A binder for this site on a Bacillus acyl carrier protein has to reconcile two kinds of chemistry. Hydrophobic side chains on helices and loops lie right beside lysines and glutamates, so covering the greasy surface risks taking water from charges that then need a partner.

The target sequence is: MEDSLSKAVLDIISSFDGVNIGSEQVDFNKQLINYGVDSITFIKIIVKIENEFKIEIDDSVLNQNSLSTIQNIVKYLKNNVHEGRI

The binder is a nanobody, which starts as: EVQLVESGGGLVQTGDSLRLSCAASGSLSSSFIGAWFRQAPGKQRELVARVWGNGATDYADFAKVRFTISRDTAKQTVYLQMSSLRPEDTAVYYCAVRTNGRDYWGQGTQVTVSS

This is the structural model for those sequences.
């Protein structure tokens, strides 16, 4: 069956004021700052993701700037399953 | 305390379908995360499919076309519909849920697919 994870992440990110994601062929590898996501908006995005997906994103992940694109966020969510975590 | 009970496993032939069910005892939040994992002999346990708290789903590459996860939050049940089963799908399938920050696991149900 098809994944709906990428759409859910995109919907969250695009819901914020000042975020300029186009209507067609979104580039998931483009840096979020280039969509208008400043550091304050980025934190709000992370909090909304945590609340909607019901997860906690480790501060170490946030400090590494590893969630800088839509694709990085999607991959993080897909790969956070290991060592008995779901 | 939450306990999970899987059902629906068994011996089937290549090409068959099976539906796995996982019922929770105890109270789950209405936005619980549900998942199915599997473990074949000699292999590491791997994610098959997951439904997130907001209802978004994701699947392992081998499951995307042939398997569907769903959940019924009112019945506190997670399902895995498996179709076009192959011998390589033979494994113990484990249900898991996350609710209120805690993970719970079932004891597993055996699925065996004969050629």
């Amino acid at each position: 069956m098809e994944d709906s994870l990428s759409k859910a992440v995109l919907d969250i990110i695009s819901s914020f004021d000042g975020v300029n994601i186009g209507s067609e062929q979104v580039d998931f590898n483009k840096q979020l700052i280039n969509y208008g996501v400043d550091s304050i908006t980025f934190i709000k995005i992370i909090v909304k993701i945590e609340n909607e997906f019901k997860i906690e994103i480790d501060d170490s992940v946030l400090n590494q700037n590893s969630l800088s694109t839509i694709q990085n966020i999607v991959k993080y969510l897909k790969n956070n399953v290991h060592e008995g975590r779901i | 305390e939450v306990q999970l009970v899987e059902s629906g496993g068994g011996l089937v032939q290549t090409g068959d379908s099976l539906r796995l069910s996982c019922a929770a005892s105890g109270s789950l939040s209405s936005s619980f995360i549900g998942a199915w994992f599997r473990q074949a002999p000699g292999k590491q346990r791997e994610l098959v499919a997951r439904v997130w708290g907001n209802g978004a789903t994701d699947y392992a590459d081998f499951a995307k076309v042939r398997f569907t996860i769903s959940r019924d939050t009112a019945k506190q049940t997670v399902y895995l519909q498996m179709s076009s089963l192959r011998p390589e799908d033979t494994a113990v399938y484990y249900c898991a849920v996350r609710t209120n920050g805690r993970d719970y696991w079932g004891q597993g149900t055996q699925v065996t697919v004969s050629s």

Numbering runs sequentially along each chain, with no antibody scheme. Nothing here is measured: the structures are predicted, and each outcome reflects how the model rates that variant's interface. Every swap is made in the binder, on the current lead, meaning the best design so far.

The first step is p.Trp52Leu in CDR2, where the indole lies against the target's Leu5, Phe53, Ile55 and Leu77. The variant scores below the starting design and cannot be placed reliably on the target. Leucine probably covers too little of that hydrophobic patch, with nothing here to make up the loss.

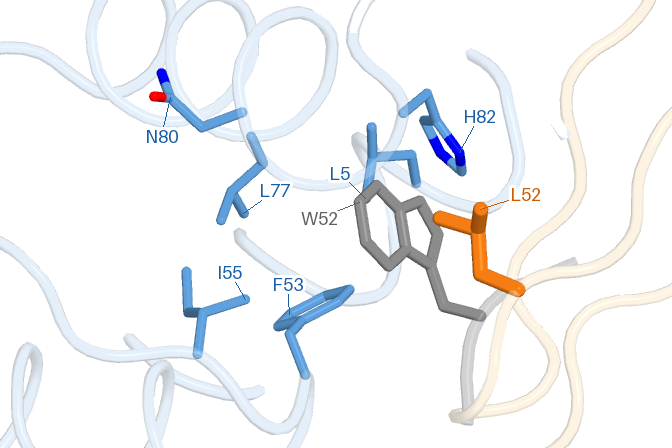
The p.Trp52Leu swap, with the old side chain in gray, the new one in orange and target residues, including Leu5, Phe53, Ile55 and Leu77, in blue. In every panel, a dashed line is a polar contact in that particular model; some don't hold up in repeat predictions, and the text doesn't count them.

In CDR1, p.Ser30Asn replaces a serine that has no steady contact with the target. It is computed to be strongly unfavorable, and the binding mode becomes uncertain. The contacts do not explain this.

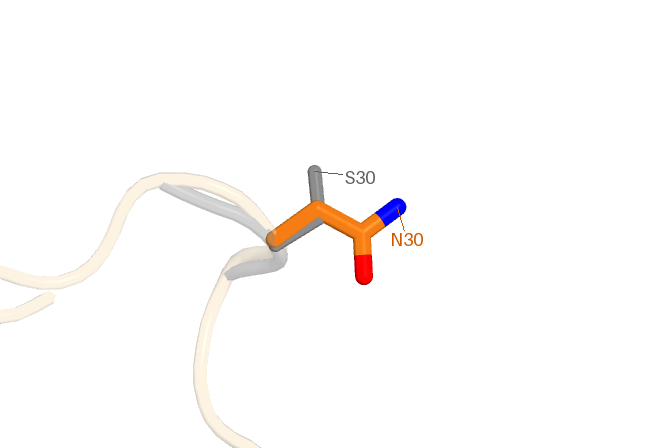
The p.Ser30Asn swap overlaid on the earlier pose, with no target residue near enough to draw.

Next, p.Tyr59Val alters a CDR2 residue that rests on the target's Met1 and Glu2 and hydrogen bonds through its backbone to Asp3. This scores far below the current lead, with no dependable pose. A short, branched valine may be unable to hold the target's N-terminus as the ring does.

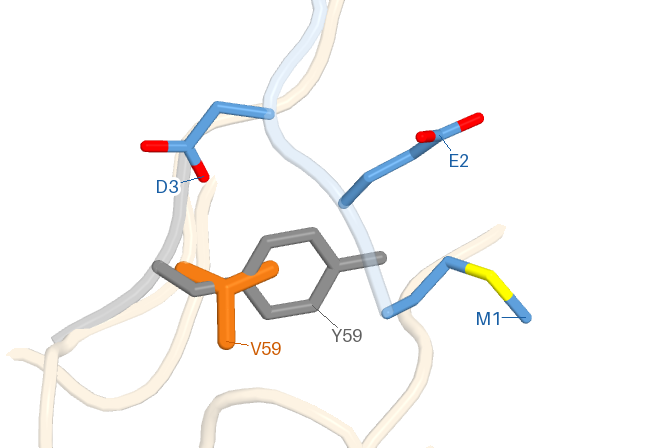
The p.Tyr59Val swap on the earlier pose, beside target Met1, Glu2 and Asp3.

The following step combines p.Ile33Thr, p.Arg50Tyr and p.Ala96Val, one in each CDR. Ile33 touches target Lys54 and Ile86, Arg50 hydrogen bonds to the backbone of target Leu77 and Lys78, and Ala96 also meets Ile86. The combination is computed to be very unfavorable, and no clear complex emerges. Losing the arginine's hydrogen bonds is a plausible cause, but so is reshaping the surface around Ile86.

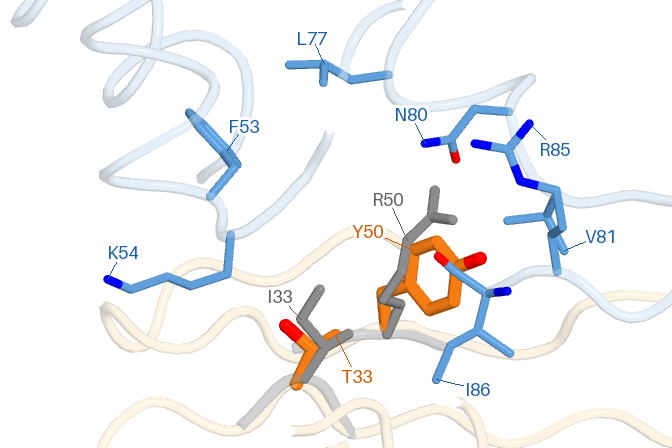
The p.Arg50Tyr and p.Ile33Thr swaps on the earlier pose, with target Lys54, Leu77, Val81 and Ile86.

With p.Tyr59Leu, a longer aliphatic side chain than valine replaces the ring against target Met1 and Glu2. It scores below the current lead, and its placement is doubtful. The penalty is milder than valine's, perhaps because leucine better approximates the reach of tyrosine.

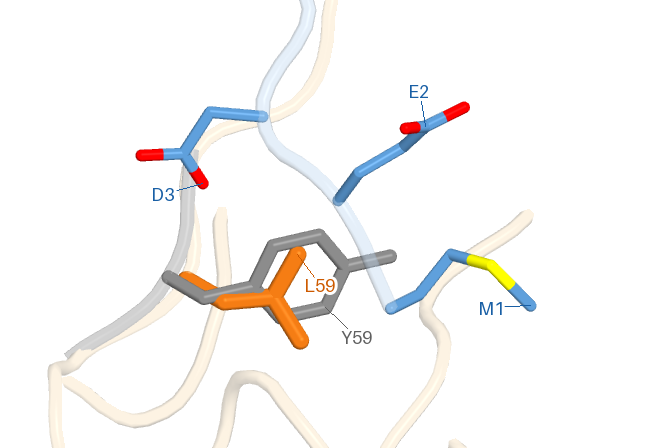
The p.Tyr59Leu swap superposed on the earlier pose, near target Met1, Glu2 and Asp3.

Pairing p.Trp52Leu with p.Tyr59Leu takes the aromatic rings off both the hydrophobic patch and the target's N-terminus. The pair scores far below the current lead and has no convincing pose. That is a bigger drop than either swap gives alone, as one would expect if the packing losses accumulate.

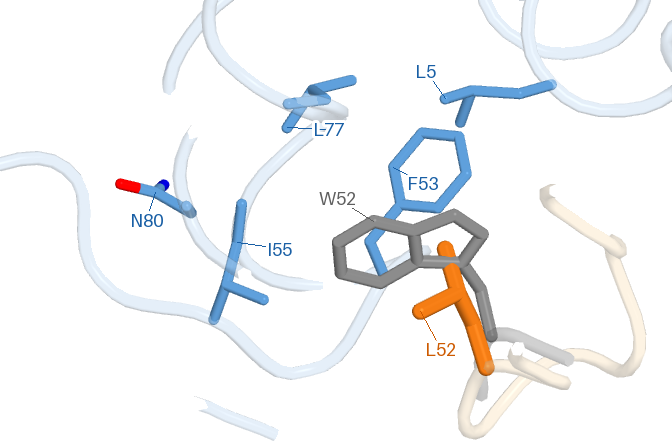
The p.Trp52Leu swap among target Leu5, Phe53, Ile55 and Leu77.

Further along CDR2, p.Asn54Tyr changes a residue that sits against target Glu52 and Phe53 and shares a main-chain hydrogen bond with that glutamate. The swap is computed to be highly unfavorable, leaving the docking unresolved. A bulky ring may not fit where the backbones approach so closely.

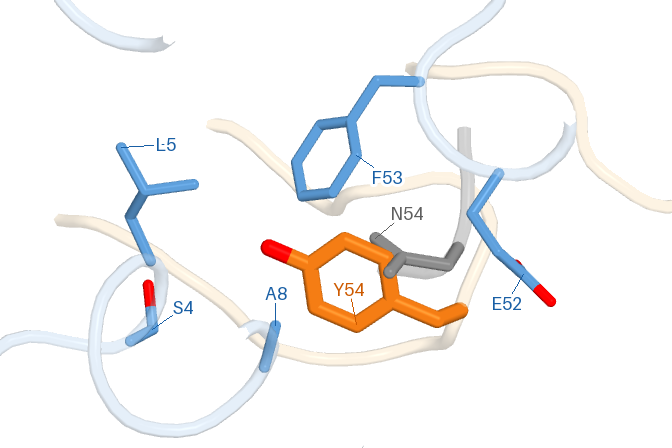
The p.Asn54Tyr swap, with target Ser4, Leu5, Ala8, Glu52 and Phe53.

Still on the starting design, p.Ser31Asp is combined with p.Trp52Leu. Ser31 in CDR1 touches target Lys54, while Trp52 covers the patch around Phe53. This variant scores far above the start and becomes the current lead. Asp31 keeps the contact with Lys54 and adds a salt bridge to it, whereas Leu52 reaches only Phe53. Elsewhere, framework Arg45 pairs with target Glu83, and Phe37 shifts from target Val81 to His82. The binder's Arg50 gains Val81 and gives up its bond to Lys78, and its Arg98 no longer lies close to the like charge of target Arg85. Since Leu52 alone is unfavorable, the aspartate is the likely source of the gain, perhaps by anchoring CDR1 and letting the interface resettle.

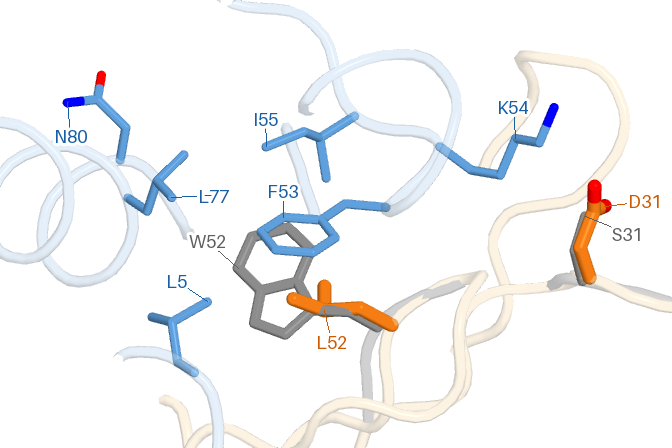
The p.Trp52Leu and p.Ser31Asp swaps, with target Leu5, Phe53, Lys54, Ile55 and Leu77.

Then come p.Asp31Ala, p.Arg50Gly and p.Leu52Ser together. Asp31 pairs with target Lys54, Arg50 now bonds to the backbone of Leu77 and Ile86 while leaning on Val81, and Leu52 touches Phe53. The result scores far below the current lead, without a trustworthy pose. These small side chains presumably surrender charge pairing, hydrogen bonding and packing at once, and their shares cannot be separated.

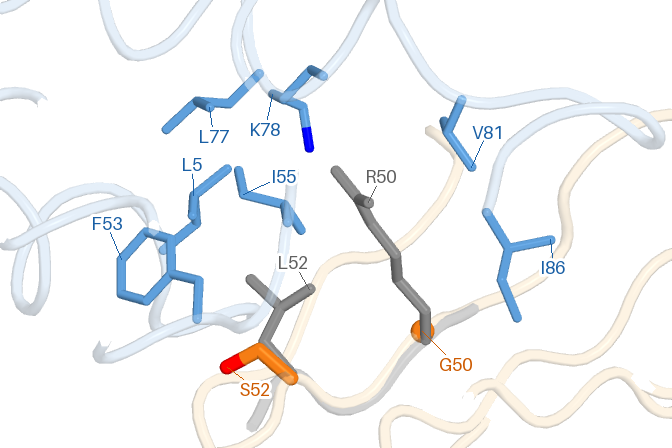
The p.Arg50Gly and p.Leu52Ser swaps on the earlier pose, with target Phe53, Leu77, Val81 and Ile86.

In CDR2, p.Leu52Phe and p.Asp58Asn change the leucine on target Phe53 and an aspartate that touches Leu5, pairs with Lys78 and sits near the like-charged Asp3. The variant scores about level with the current lead and is not carried forward. Phe52 regains the patch that tryptophan covered, while Asn58 touches Lys78 without a salt bridge. Arg50 gains a bond to the backbone of target Asn80, but Thr57 loses its main-chain pairing with Ser4 and Leu5, and Tyr59 leaves Met1. The gains and losses may simply cancel.

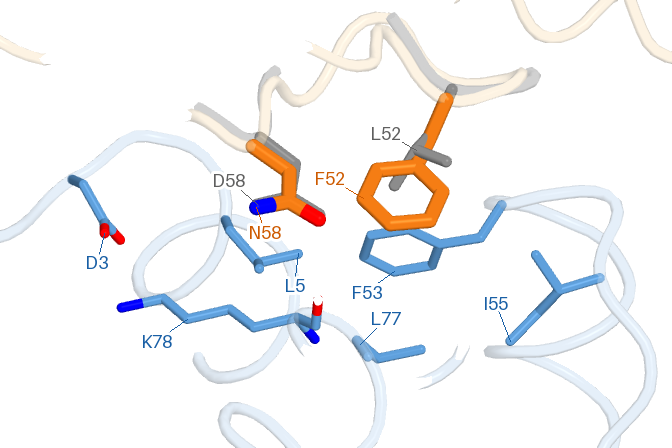
The p.Leu52Phe and p.Asp58Asn swaps, with target Asp3, Leu5, Phe53, Ile55, Leu77 and Lys78.

The swap p.Ala35Ile enlarges a CDR1 residue that only grazes target Ile86. It is computed to be strongly unfavorable, and the model cannot settle on a complex. That light contact may mean there is room for little more than a methyl group.

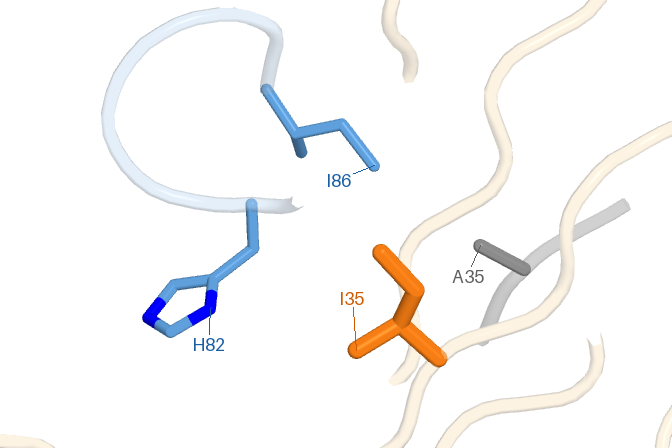
The p.Ala35Ile swap near target His82 and Ile86.

Now p.Asn54Tyr is tried in the background of Asp31 and Leu52, where the asparagine still meets target Glu52 and Phe53. It scores far below the current lead, again with no reliable placement. The same result in both backgrounds suggests a local problem of bulk or loop geometry.

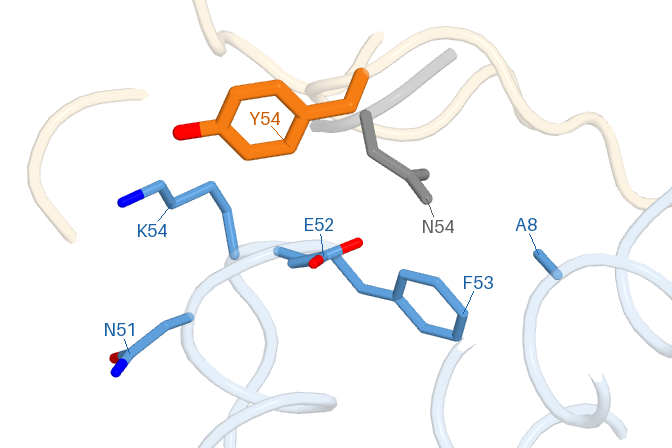
The p.Asn54Tyr swap overlaid on the earlier pose, with target Asn51, Glu52, Phe53 and Lys54.

Back in CDR1, p.Ile33Val removes one carbon from the side chain touching target Lys54 and Ile86. This is computed to be favorable, and Val33 joins the current lead. It keeps Lys54 and lets go of Ile86. In CDR2, Thr57 loses some hydrogen bonding to target Ser4, and Asp58 is no longer close to target Asp3. The smaller residue may allow a shift that eases this repulsion, though the contacts alone give no firm explanation.

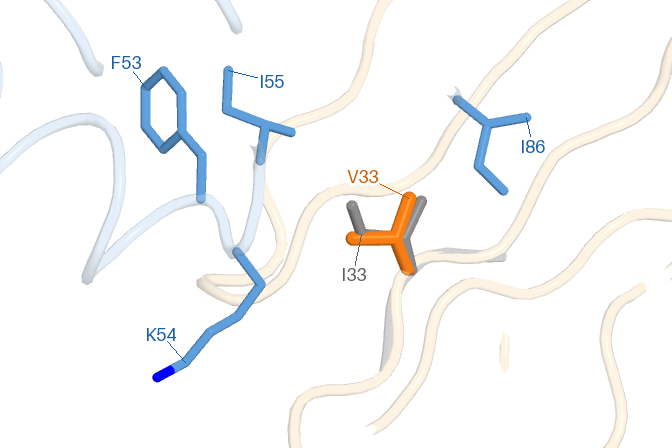
The p.Ile33Val swap, with target Phe53, Lys54, Ile55 and Ile86.

The next step returns to p.Tyr59Leu, at a point where the tyrosine's only contact is a hydrogen bond from its backbone to target Lys78. The swap is computed to be roughly neutral, so the current lead stands. Leucine makes the same bond. With the ring no longer resting on the target's N-terminus, it seems to matter much less than it did at the start.

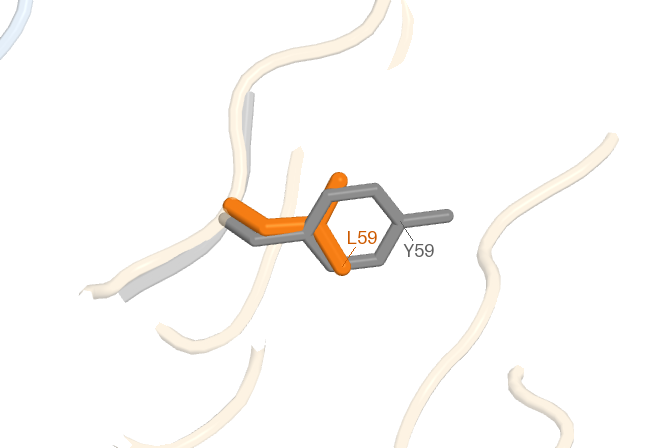
The p.Tyr59Leu swap, with no target residue within drawing distance.

That same p.Tyr59Leu is then joined by p.Arg98Lys and p.Asp103Glu in CDR3. Arg98 bonds to the backbone of target Lys54, pairs with Glu56 and touches Ile86, while Asp103 touches Ile86 and bonds to its backbone. The variant scores above the current lead, and all three swaps are kept. Leu59 retains the bond to Lys78, and Lys98 holds Glu56 and Ile86 but drops Lys54. Glu103 hydrogen bonds along the backbone of target Gly84, Arg85 and Ile86, while the binder's Ala96 and Trp105 lose contact with Ile86. The longer acid plausibly suits this tail, whose backbone amides can donate to a carboxylate. Leu59 alone is neutral, which points to CDR3, but neither swap there is tested separately.

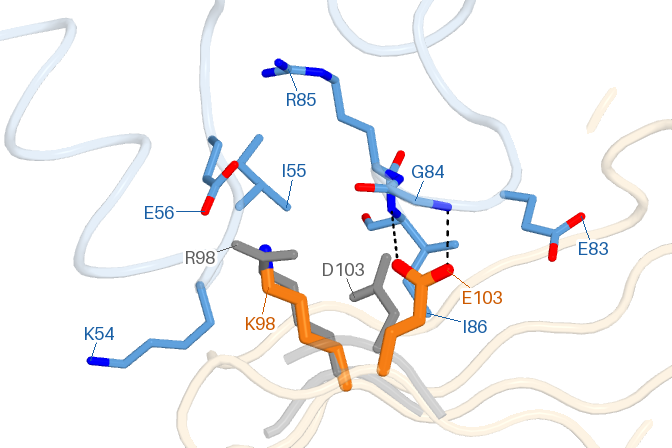
The p.Asp103Glu and p.Arg98Lys swaps, with target Lys54, Glu56, Gly84, Arg85 and Ile86.

Another step brings p.Asp31Pro, p.Gly53Ala and p.Asn54Asp. Asp31 holds target Lys54, and the binder's Gly53 and Asn54 make main-chain hydrogen bonds to target Phe53 and Glu52, respectively. Together the swaps score far below the current lead, and the pose is uncertain. Any could be responsible: proline cannot form the salt bridge, alanine may strain the turn, and aspartate would bring a negative charge next to Glu52.

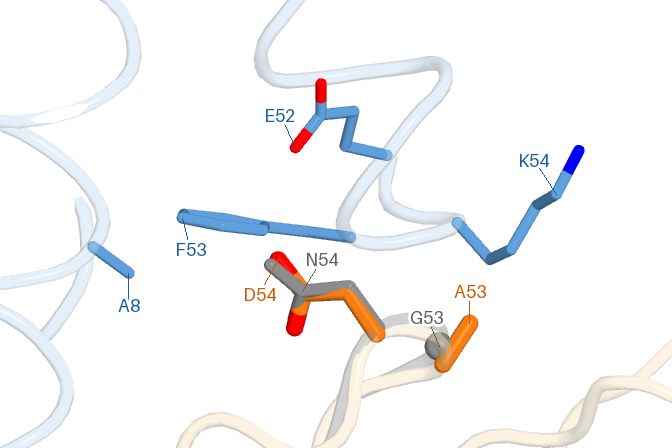
The p.Asn54Asp and p.Gly53Ala swaps on the earlier pose, with target Ala8, Glu52, Phe53 and Lys54.

The set p.Asp31Glu, p.Arg50Lys and p.Asp58Tyr alters the partner of target Lys54, the arginine bonded to target Leu77 and Ile86, and the aspartate on target Leu5 and Lys78. It is computed to be very unfavorable, with no well-defined complex. Although the first two swaps conserve charge, they change reach and hydrogen-bond geometry, and tyrosine cannot form a salt bridge to Lys78. Any of these may contribute.

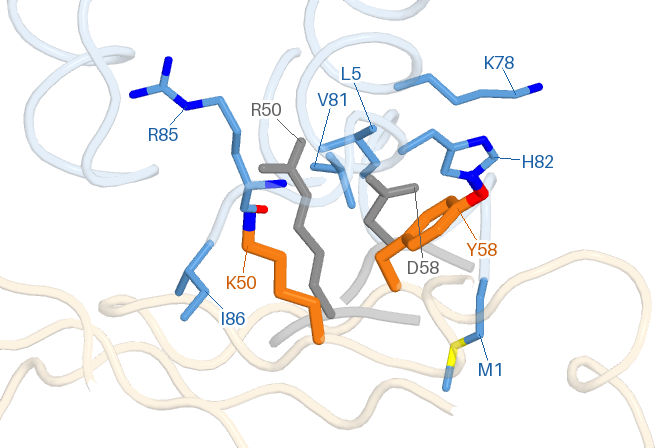
The p.Arg50Lys and p.Asp58Tyr swaps, with target Leu5, Lys78, Val81 and Ile86.

With p.Asp58Trp and p.Lys98Asp, the residues replaced are the salt-bridge partners of target Lys78 and Glu56. This variant scores far below the current lead and cannot be docked with confidence. Both ion pairs are presumably lost, and Asp98 would face another acid, though the step does not tell us which swap costs more.

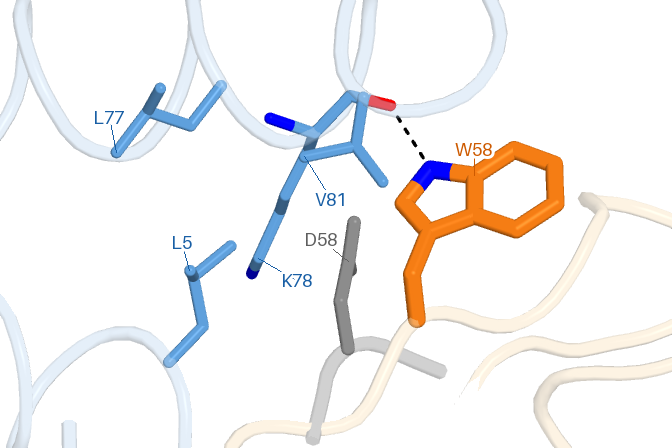
The p.Asp58Trp swap, with target Leu5, Leu77, Lys78 and Val81.

In p.Ala35Trp, an indole replaces the methyl group that brushes target Ile86. The swap is computed to be highly unfavorable, and no credible pose results. As with isoleucine, crowding is the likely cause, either against the target or within the nanobody.

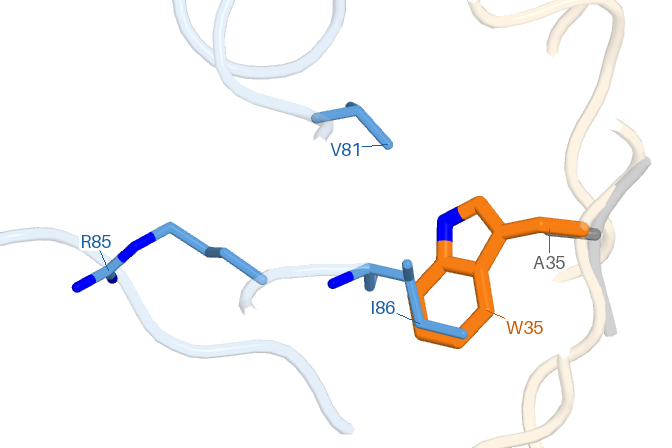
The p.Ala35Trp swap superposed on the earlier pose, near target Val81, Arg85 and Ile86.

The best design overall carries p.Ser31Asp, p.Ile33Val, p.Trp52Leu, p.Tyr59Leu, p.Arg98Lys and p.Asp103Glu. It scores far above the start, and its interface is predicted with confidence.

Its sequence is: EVQLVESGGGLVQTGDSLRLSCAASGSLSSDFVGAWFRQAPGKQRELVARVLGNGATDLADFAKVRFTISRDTAKQTVYLQMSSLRPEDTAVYYCAVKTNGREYWGQGTQVTVSS

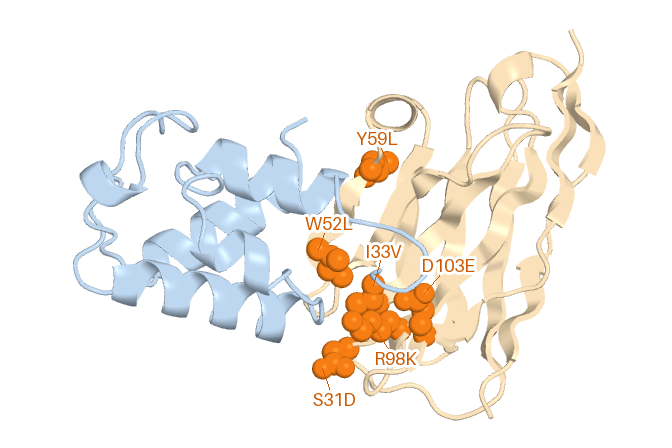
The whole final complex, with the target in pale blue, the binder in pale orange and the side chains that differ from the start as orange spheres.

For this target, the predictions favor a binder that answers the charges around the hydrophobic patch. The best-supported choice is Asp31 opposite target Lys54. Alongside it, the binder's Asp58 pairs with Lys78, its Arg45 with Glu83, and a basic residue at position 98 with Glu56. Exposed target backbone wants partners too: Arg50 for Leu77 and Ile86, an acid at 103 for the C-terminal tail, with glutamate in the best design, and the Gly53 and Asn54 turn for Phe53 and Glu52.

Hydrophobic contact can be modest. Valine is preferred to isoleucine at binder position 33, leucine serves at 52 once Asp31 is present, and leucine is tolerated at 59 once only the backbone there makes contact. The predictions argue against bulk at 35, tyrosine at 54, asparagine at 30, and combinations that remove the salt bridges or replace Arg50.